# Substitutions in a minibinder against a bacterial DinB-like protein

## Starting design and its placement

The starting design is a 65-residue minibinder that lies against a bacterial DinB-like domain-containing protein. All structures here are computational models, and effects on binding are judged from a calculated interface score, without experimental measurement.

Target sequence: MTAKEAILLNFKETRRRSINLWKGIPIDFLHWKPDHEAMSCIEMVRHVLESEHIYHVIIQNRGELGDFKSPWDNLPYTTVEQELDFAQFFSDKFMQEIKDYSEDDLSTIEIIRPTKNQRKILGDYLNRIVFHEAVHMGQLLSYLRTLGIERPLIWD

Starting binder sequence: IELPDVDFDFADLYVAKADELFAENGATTPREQIAVIERELENLLPGSHQAQVFKAYARELRKML

The two are predicted to dock like this:
């Protein structure tokens, strides 16, 4: 298995687990949050999906976003299904661009963000995106535990 | 400005948008800048990345009062 194949598998399996978790959030709790400073469940779903696209644009630029306008800026919150449907185009484009990189690209292309004092090779940057999604899966599991809601199985 | 409570590292995009609003409104003091942010928050989608960053920015500005 190549490094690219391992990265793509990790994206696919993490998203499959996230979707199972997100679809397990009862509709009455989509807007629940533990305090007024936190993201709600549905805001966190969007945050993961939108952040993936934002990181994709950073990769395309090899760095800072510049004059970026998010496609999500005025999209009302409704359902998990609608969040998944809206994001599908952006996620599919990102996965296709990952497929188009060579093995050498993963270690030679650098993402440089001076505003964050950050310099990372492409392979590391791609792995960070999956890590970010997994952190939020952990947060949502904690939300559901706090609410006393039965949590979907995501350990498969 | 550093926003320690924001869960994502692209917050600087929205920090730049806030700074642009400050310049457009002649807001140079923390108190003036908080007022600009709070007015804009009324027009932002709740829970959006921009709203989250603007709330965090206002919180950091309040520490300067």
């Amino acid at each position: 298995m190549t490094a690219k194949e391992a990265i793509l598998l990790n994206f696919k399996e993490t998203r499959r687990r996230s979707i199972n978790l997100w679809k397990g959030i009862p509709i009455d709790f989509l807007h629940w949050k533990p305090d007024h400073e936190a993201m709600s469940c549905i805001e966190m779903v969007r945050h993961v999906l939108e952040s993936e696209h934002i990181y994709h644009v950073i990769i395309q630029n090899r760095g800072e976003l510049g004059d970026f306008k998010s496609p999500w800026d005025n999209l009302p919150y409704t359902t998990v299904e609608q969040e998944l449907d809206f994001a599908q185009f952006f996620s599919d484009k990102f996965m296709q661009e990952i497929k188009d990189y060579s093995e050498d690209d993963l270690s030679t292309i650098e993402i440089i963000r001076p505003t964050k004092n950050q310099r990372k090779i492409l392979g590391d940057y791609l792995n960070r995106i999956v890590f970010h999604e997994a952190v939020h899966m952990g947060q949502l599991l904690s939300y559901l535990r706090t609410l006393g809601i039965e949590r979907p199985l995501i350990w498969d | 400005i550093e926003l320690p409570d924001v869960d994502f590292d692209f917050a600087d995009l929205y920090v730049a948008k806030a700074d642009e609003l400050f310049a457009e409104n002649g807001a140079t003091t923390p108190r003036e800048q908080i007022a600009v942010i709070e007015r804009e928050l009324e027009n932002l989608l709740p829970g959006s990345h921009q709203a989250q960053v603007f709330k965090a920015y206002a919180r950091e500005l309040r520490k300067m009062l």

The binder's N-terminal loop places F8 against target H47 and F10 against target S51, I54 and Y55. Between them, binder D9 forms salt bridges with target R113 and R128. In helix 1, binder D12 pairs with target R113 and hydrogen-bonds to T115, despite the like charge of nearby E64, while binder L13 rests on target L65 and F68.

Further along, binder loop residues L45 and G47 meet target Y77. From helix 3, binder H49 contacts target H47 and E50, binder Q52 lies against target M39, and binder R59 pairs with target E37.

Each candidate is built from and compared with the working design, the best-scoring sequence up to that point. Substitutions always refer to the binder.

## Helices 1 and 3

K55P is predicted to impair binding. Binder K55 has no persistent target contact, yet the proline variant cannot be docked with confidence. Proline lacks a backbone amide hydrogen, so it probably disturbs helix 3 and the interface residues it carries.

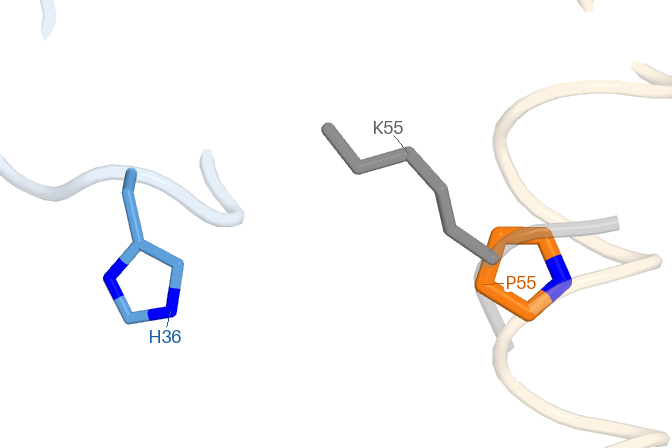
K55P near target H36, with the old side chain in gray, the new one in orange and the target in blue. Each close-up shows one of several predicted models, with close polar atoms joined by dashes; the discussion ignores those that don't recur across predictions.

L13H scores above the starting sequence and becomes the working design. The histidine keeps leucine's contact with target L65 but gives up F68. Elsewhere, binder F10 reaches target I58, D12 meets target K116 and H49 gains a hydrogen bond to target S51, while L45 leaves target Y77. The benefit may therefore come from a small reseating of the binder as a whole.

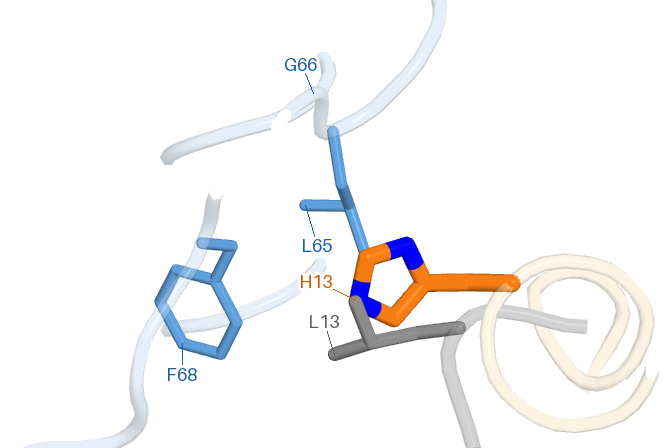
L13H beside target L65, G66 and F68.

H13K+H49L+Q52F is far inferior by the score, and the model finds no reliable placement for it. Leucine and phenylalanine cannot supply the side-chain hydrogen bonds that binder H49 makes to target H47 and S51 and that binder Q52 makes to H47. Lysine also puts a charge where H13 meets target L65. Any of these changes could contribute.

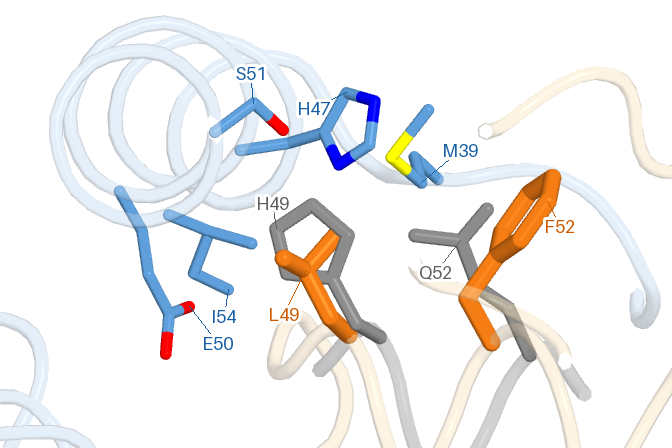
H49L and Q52F with target M39, H47, E50, S51 and I54.

## The surface around target I54

F10E is expected to reduce affinity sharply, leaving the binding mode uncertain. The original phenyl ring covers target S51, I54, Y55 and I58, a largely nonpolar patch. A carboxylate there would probably shed water without finding a compensating partner.

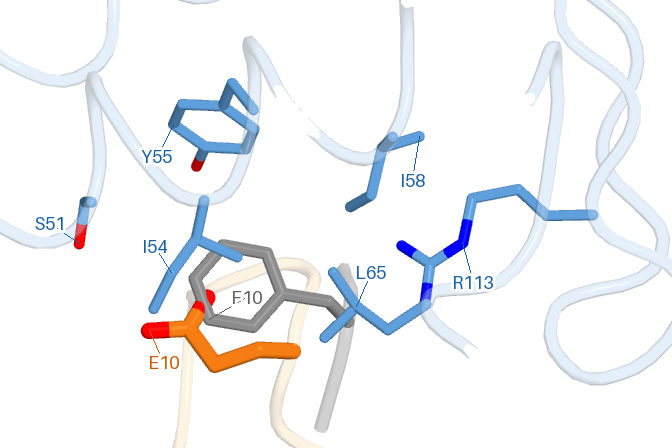
F10E with target S51, I54, Y55, I58, L65 and R113.

F10H+L45A+R59W scores far below the working design and yields no dependable complex. It puts a smaller, polar ring on the same patch, shortens the leucine that touches target N74 and L75, and removes the arginine that pairs with target E37. The individual costs cannot be separated.

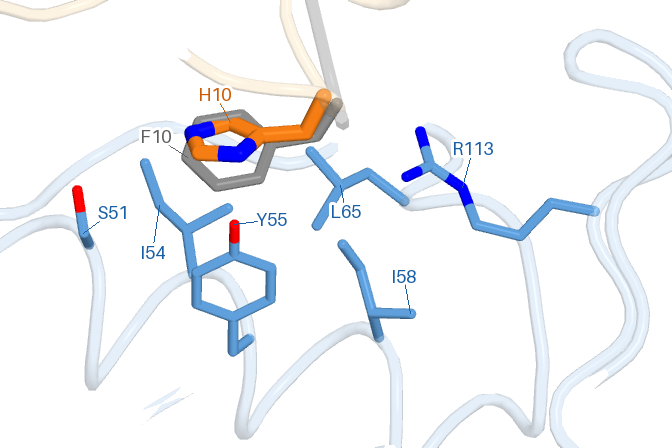
F10H with target S51, I54, Y55, I58, L65 and R113.

For H49G, the prediction is a large impairment of binding. The helix 3 histidine hydrogen-bonds to target H47 and S51 and also lies against E50 and I54, whereas glycine only grazes E50. Binder F10 shifts from target I58 toward H47, and binder Q52 loses its hydrogen bond to H47. Histidine thus appears to provide both bulk and polar partners, and glycine may also loosen the helix.

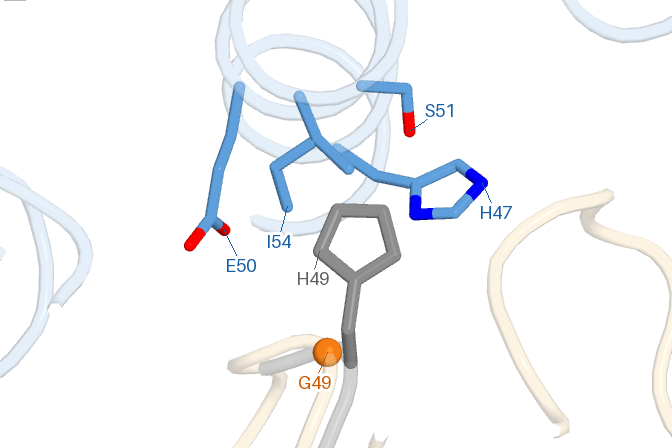
H49G with target H47, E50, S51 and I54.

F10R is greatly inferior by the score, with no trustworthy docking. Arginine is long enough to span the target's I54 and Y55 patch, but it is flexible and charged. Since glutamate also scores poorly, the patch seems to disfavor charge of either sign.

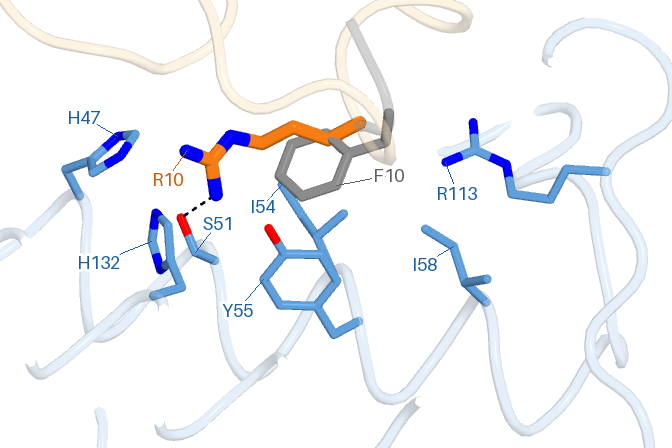
F10R with target H47, S51, I54, Y55, I58, R113 and H132.

## Polar contacts and the binder's loops

Q52R scores about level with the working design and is not adopted. Arginine retains the contact with target M39 but lacks glutamine's hydrogen bond to H47. Binder H13 gains a hydrogen bond to the backbone of target F68, F10 loses target I58, and L45 moves from target N74 and L75 to Y77. These changes may roughly cancel.

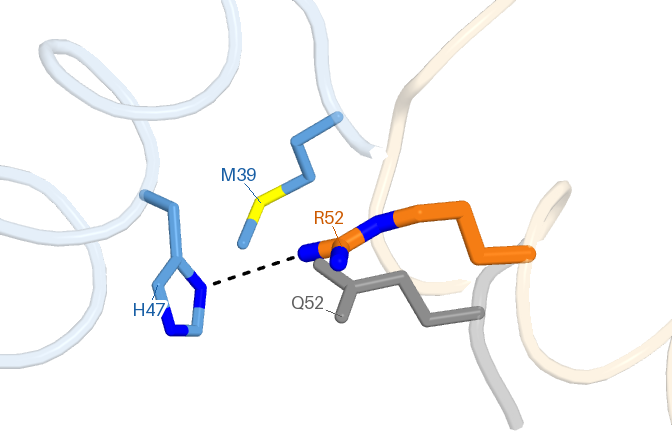
Q52R with target M39 and H47.

F10L+D12V+R59P is predicted to impair binding severely, and its position on the target is unresolved. It removes the aromatic ring at position 10, the aspartate that engages target R113 and T115, and the salt bridge to target E37. It also puts proline into helix 3. No single substitution can be blamed from this candidate.

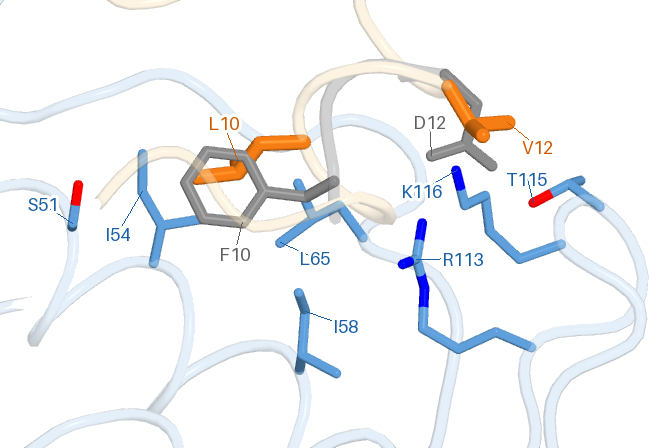
F10L and D12V, superimposed on the earlier design's pose, with target S51, I54, I58, L65, R113, T115 and K116.

With D9N, affinity is expected to fall. The neutral amide keeps the backbone hydrogen bond to target R113, adds a side-chain one and touches target Y55, but the salt bridges to R113 and R128 disappear. The binder's H13, F10 and L45 shift as they do with Q52R. Lost charge pairing may contribute, although the contacts do not establish it as the cause.

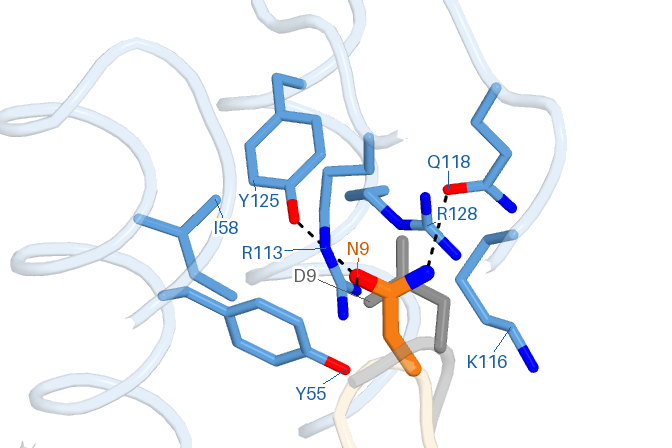
D9N with target Y55, I58, R113, K116, Q118, Y125 and R128.

P46R falls far below the working design in score and cannot be placed reliably. Binder P46 hydrogen-bonds to target Y77 through its backbone, which arginine could in principle also do. The likelier loss is the proline ring's restraint on the loop.

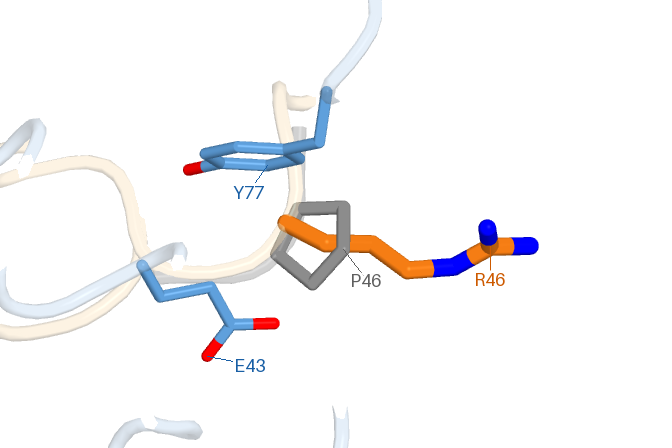
P46R, superimposed on the earlier design's pose, with target E43 and Y77.

P4K+D9G+A16R is predicted to improve binding, and all three substitutions are carried forward. Binder position 4 has no lasting target contact before or after, and the new helix 1 arginine only brushes target G66. G9 forgoes the salt bridges but hydrogen-bonds through its backbone to target Y55 and R113. Nearby, binder D7 gains a backbone hydrogen bond to target H132 and contact with H136.

Glycine may let the loop settle differently, but none of the three can be credited alone. In this combination the charge at position 9 is dispensable, so its loss may not be the whole explanation for D9N.

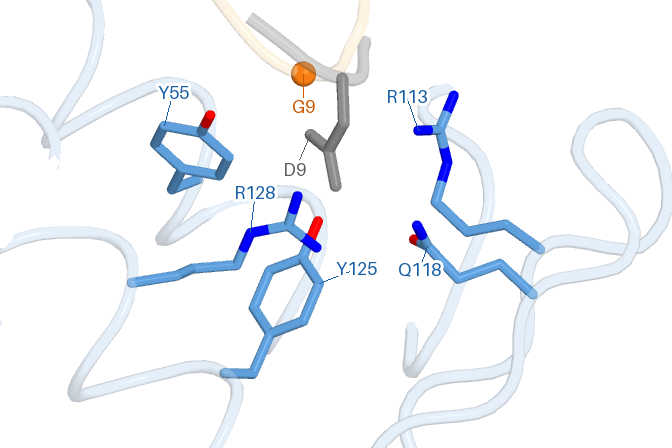
D9G with target Y55, R113, Q118, Y125 and R128.

Q52R, applied to this new working design, is inferior by the score. Arginine again keeps target M39 and loses the hydrogen bond to H47, and binder F10 again leaves target I58. This time binder H49 also loses its close packing with H47, which may explain why a previously neutral substitution now carries a cost.

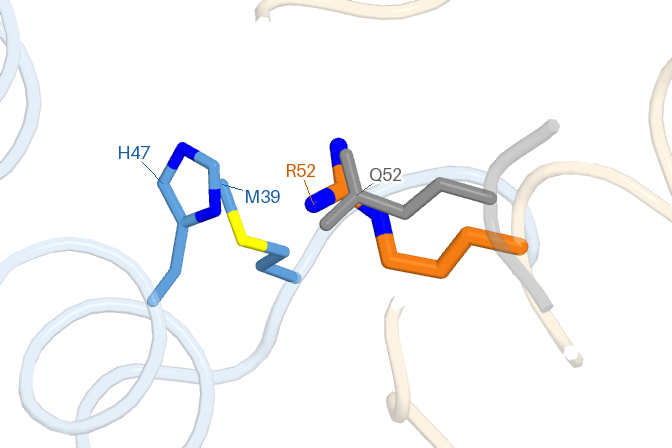
Q52R with target M39 and H47.

## The N-terminal segment

E2M is expected to reduce affinity substantially. Neither side chain makes a stable target contact from this loop position, and the only contact lost is the distant hydrogen bond between binder Q52 and target H47. The contacts do not explain an effect of this size.

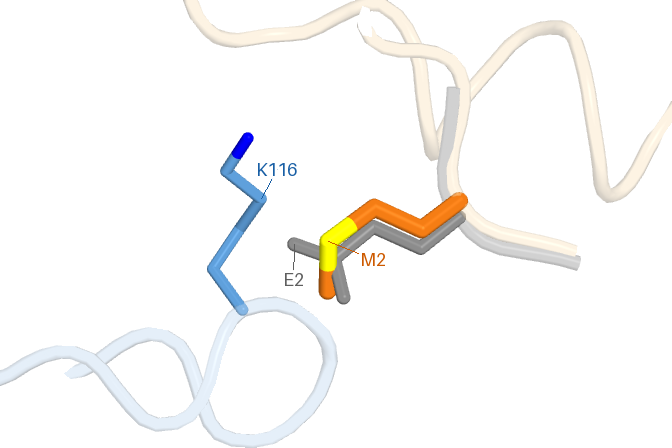
E2M with target K116.

F10L on its own scores well below the working design, a large drop. Leucine touches target I54 and L65 but abandons S51, Y55 and I58. New hydrogen bonds from binder D7 to target H47 and H136, and from binder H49 to target E50, do not compensate. Together with the charged and polar replacements, this suggests that the patch needs a broad aromatic face as well as hydrophobicity.

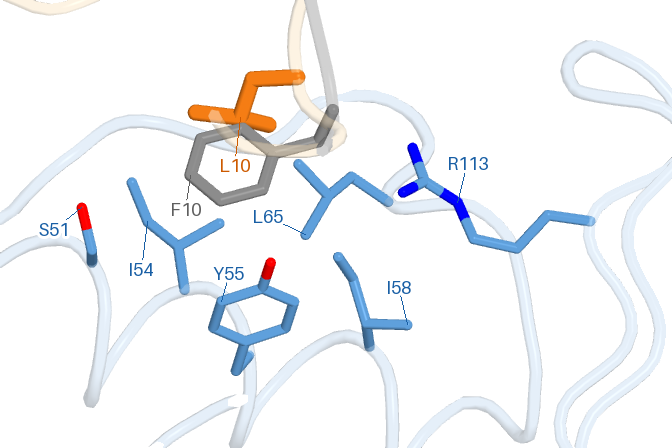
F10L with target S51, I54, Y55, I58, L65 and R113.

## The target loop from L65 to Y77

L45R is superior by the score and enters the working design. Here the leucine touches only target N74. Arginine forms salt bridges with target E50 and D73, hydrogen-bonds to the W72 backbone and to Y77, and lies against W72 and Y77. Binder D7 also gains a hydrogen bond to target Q139. A long cationic side chain plausibly suits this acidic, aromatic site well enough to outweigh repulsion from the target's own R46.

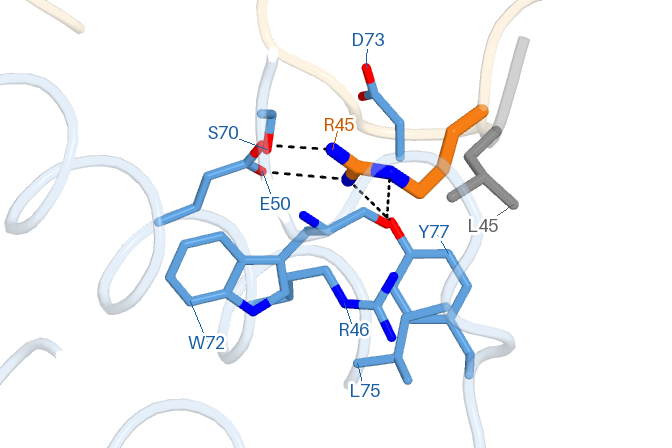
L45R with target R46, E50, S70, W72, D73, L75 and Y77.

H13F leaves the score essentially unchanged, so histidine is retained. Phenylalanine keeps the contact with target L65 and adds F68. The original leucine also touched both, which suggests that nonpolar contact with F68 is worth little in itself.

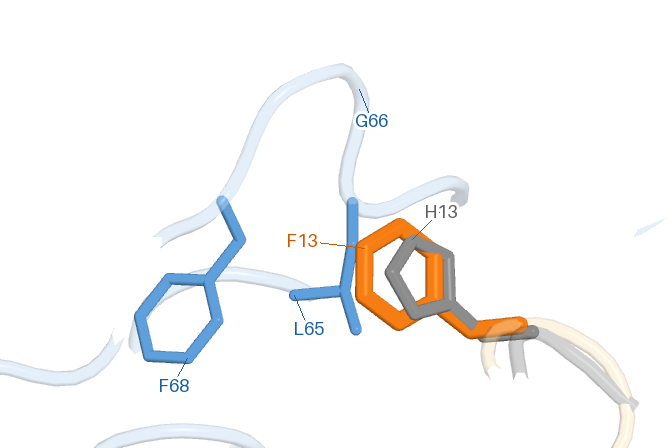
H13F with target L65, G66 and F68.

## Final design and interface preferences

The best design carries P4K+D9G+L13H+A16R+L45R. It scores far above the starting design, and its interface is predicted with confidence.

Final binder sequence: IELKDVDFGFADHYVRKADELFAENGATTPREQIAVIERELENLRPGSHQAQVFKAYARELRKML

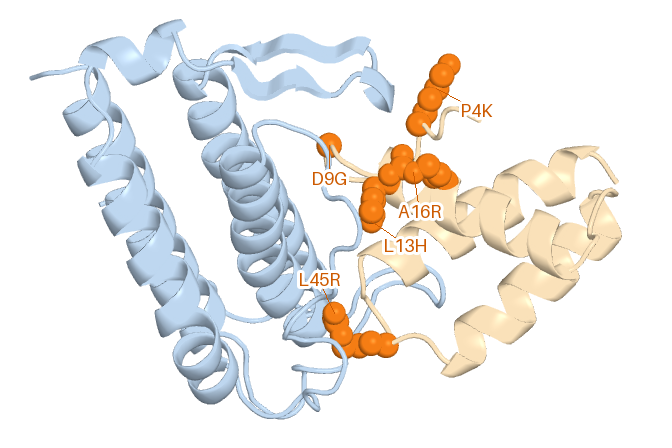
The final complex, with the target in pale blue, the binder in pale orange and side chains that differ from the start as orange spheres.

The predictions favor phenylalanine at binder position 10, covering target S51, I54, Y55 and I58, and histidine at 49, hydrogen-bonding to target H47 and S51. They also favor arginine at 45, reaching target E50 and D73 alongside W72 and Y77, with proline kept at 46. Histidine or phenylalanine serves at 13, against target L65, and glutamine at 52 preserves a hydrogen bond to target H47. Glycine at 9 is supported only together with K4 and R16. Binder D12 and R59 retain salt bridges to target R113 and E37, but neither is tested alone.

The predictions argue against charged or smaller side chains at binder position 10, glycine at 49, asparagine at 9 and proline within helix 3. They also caution against treating residues outside the contact surface as free to change, as K55P and E2M illustrate.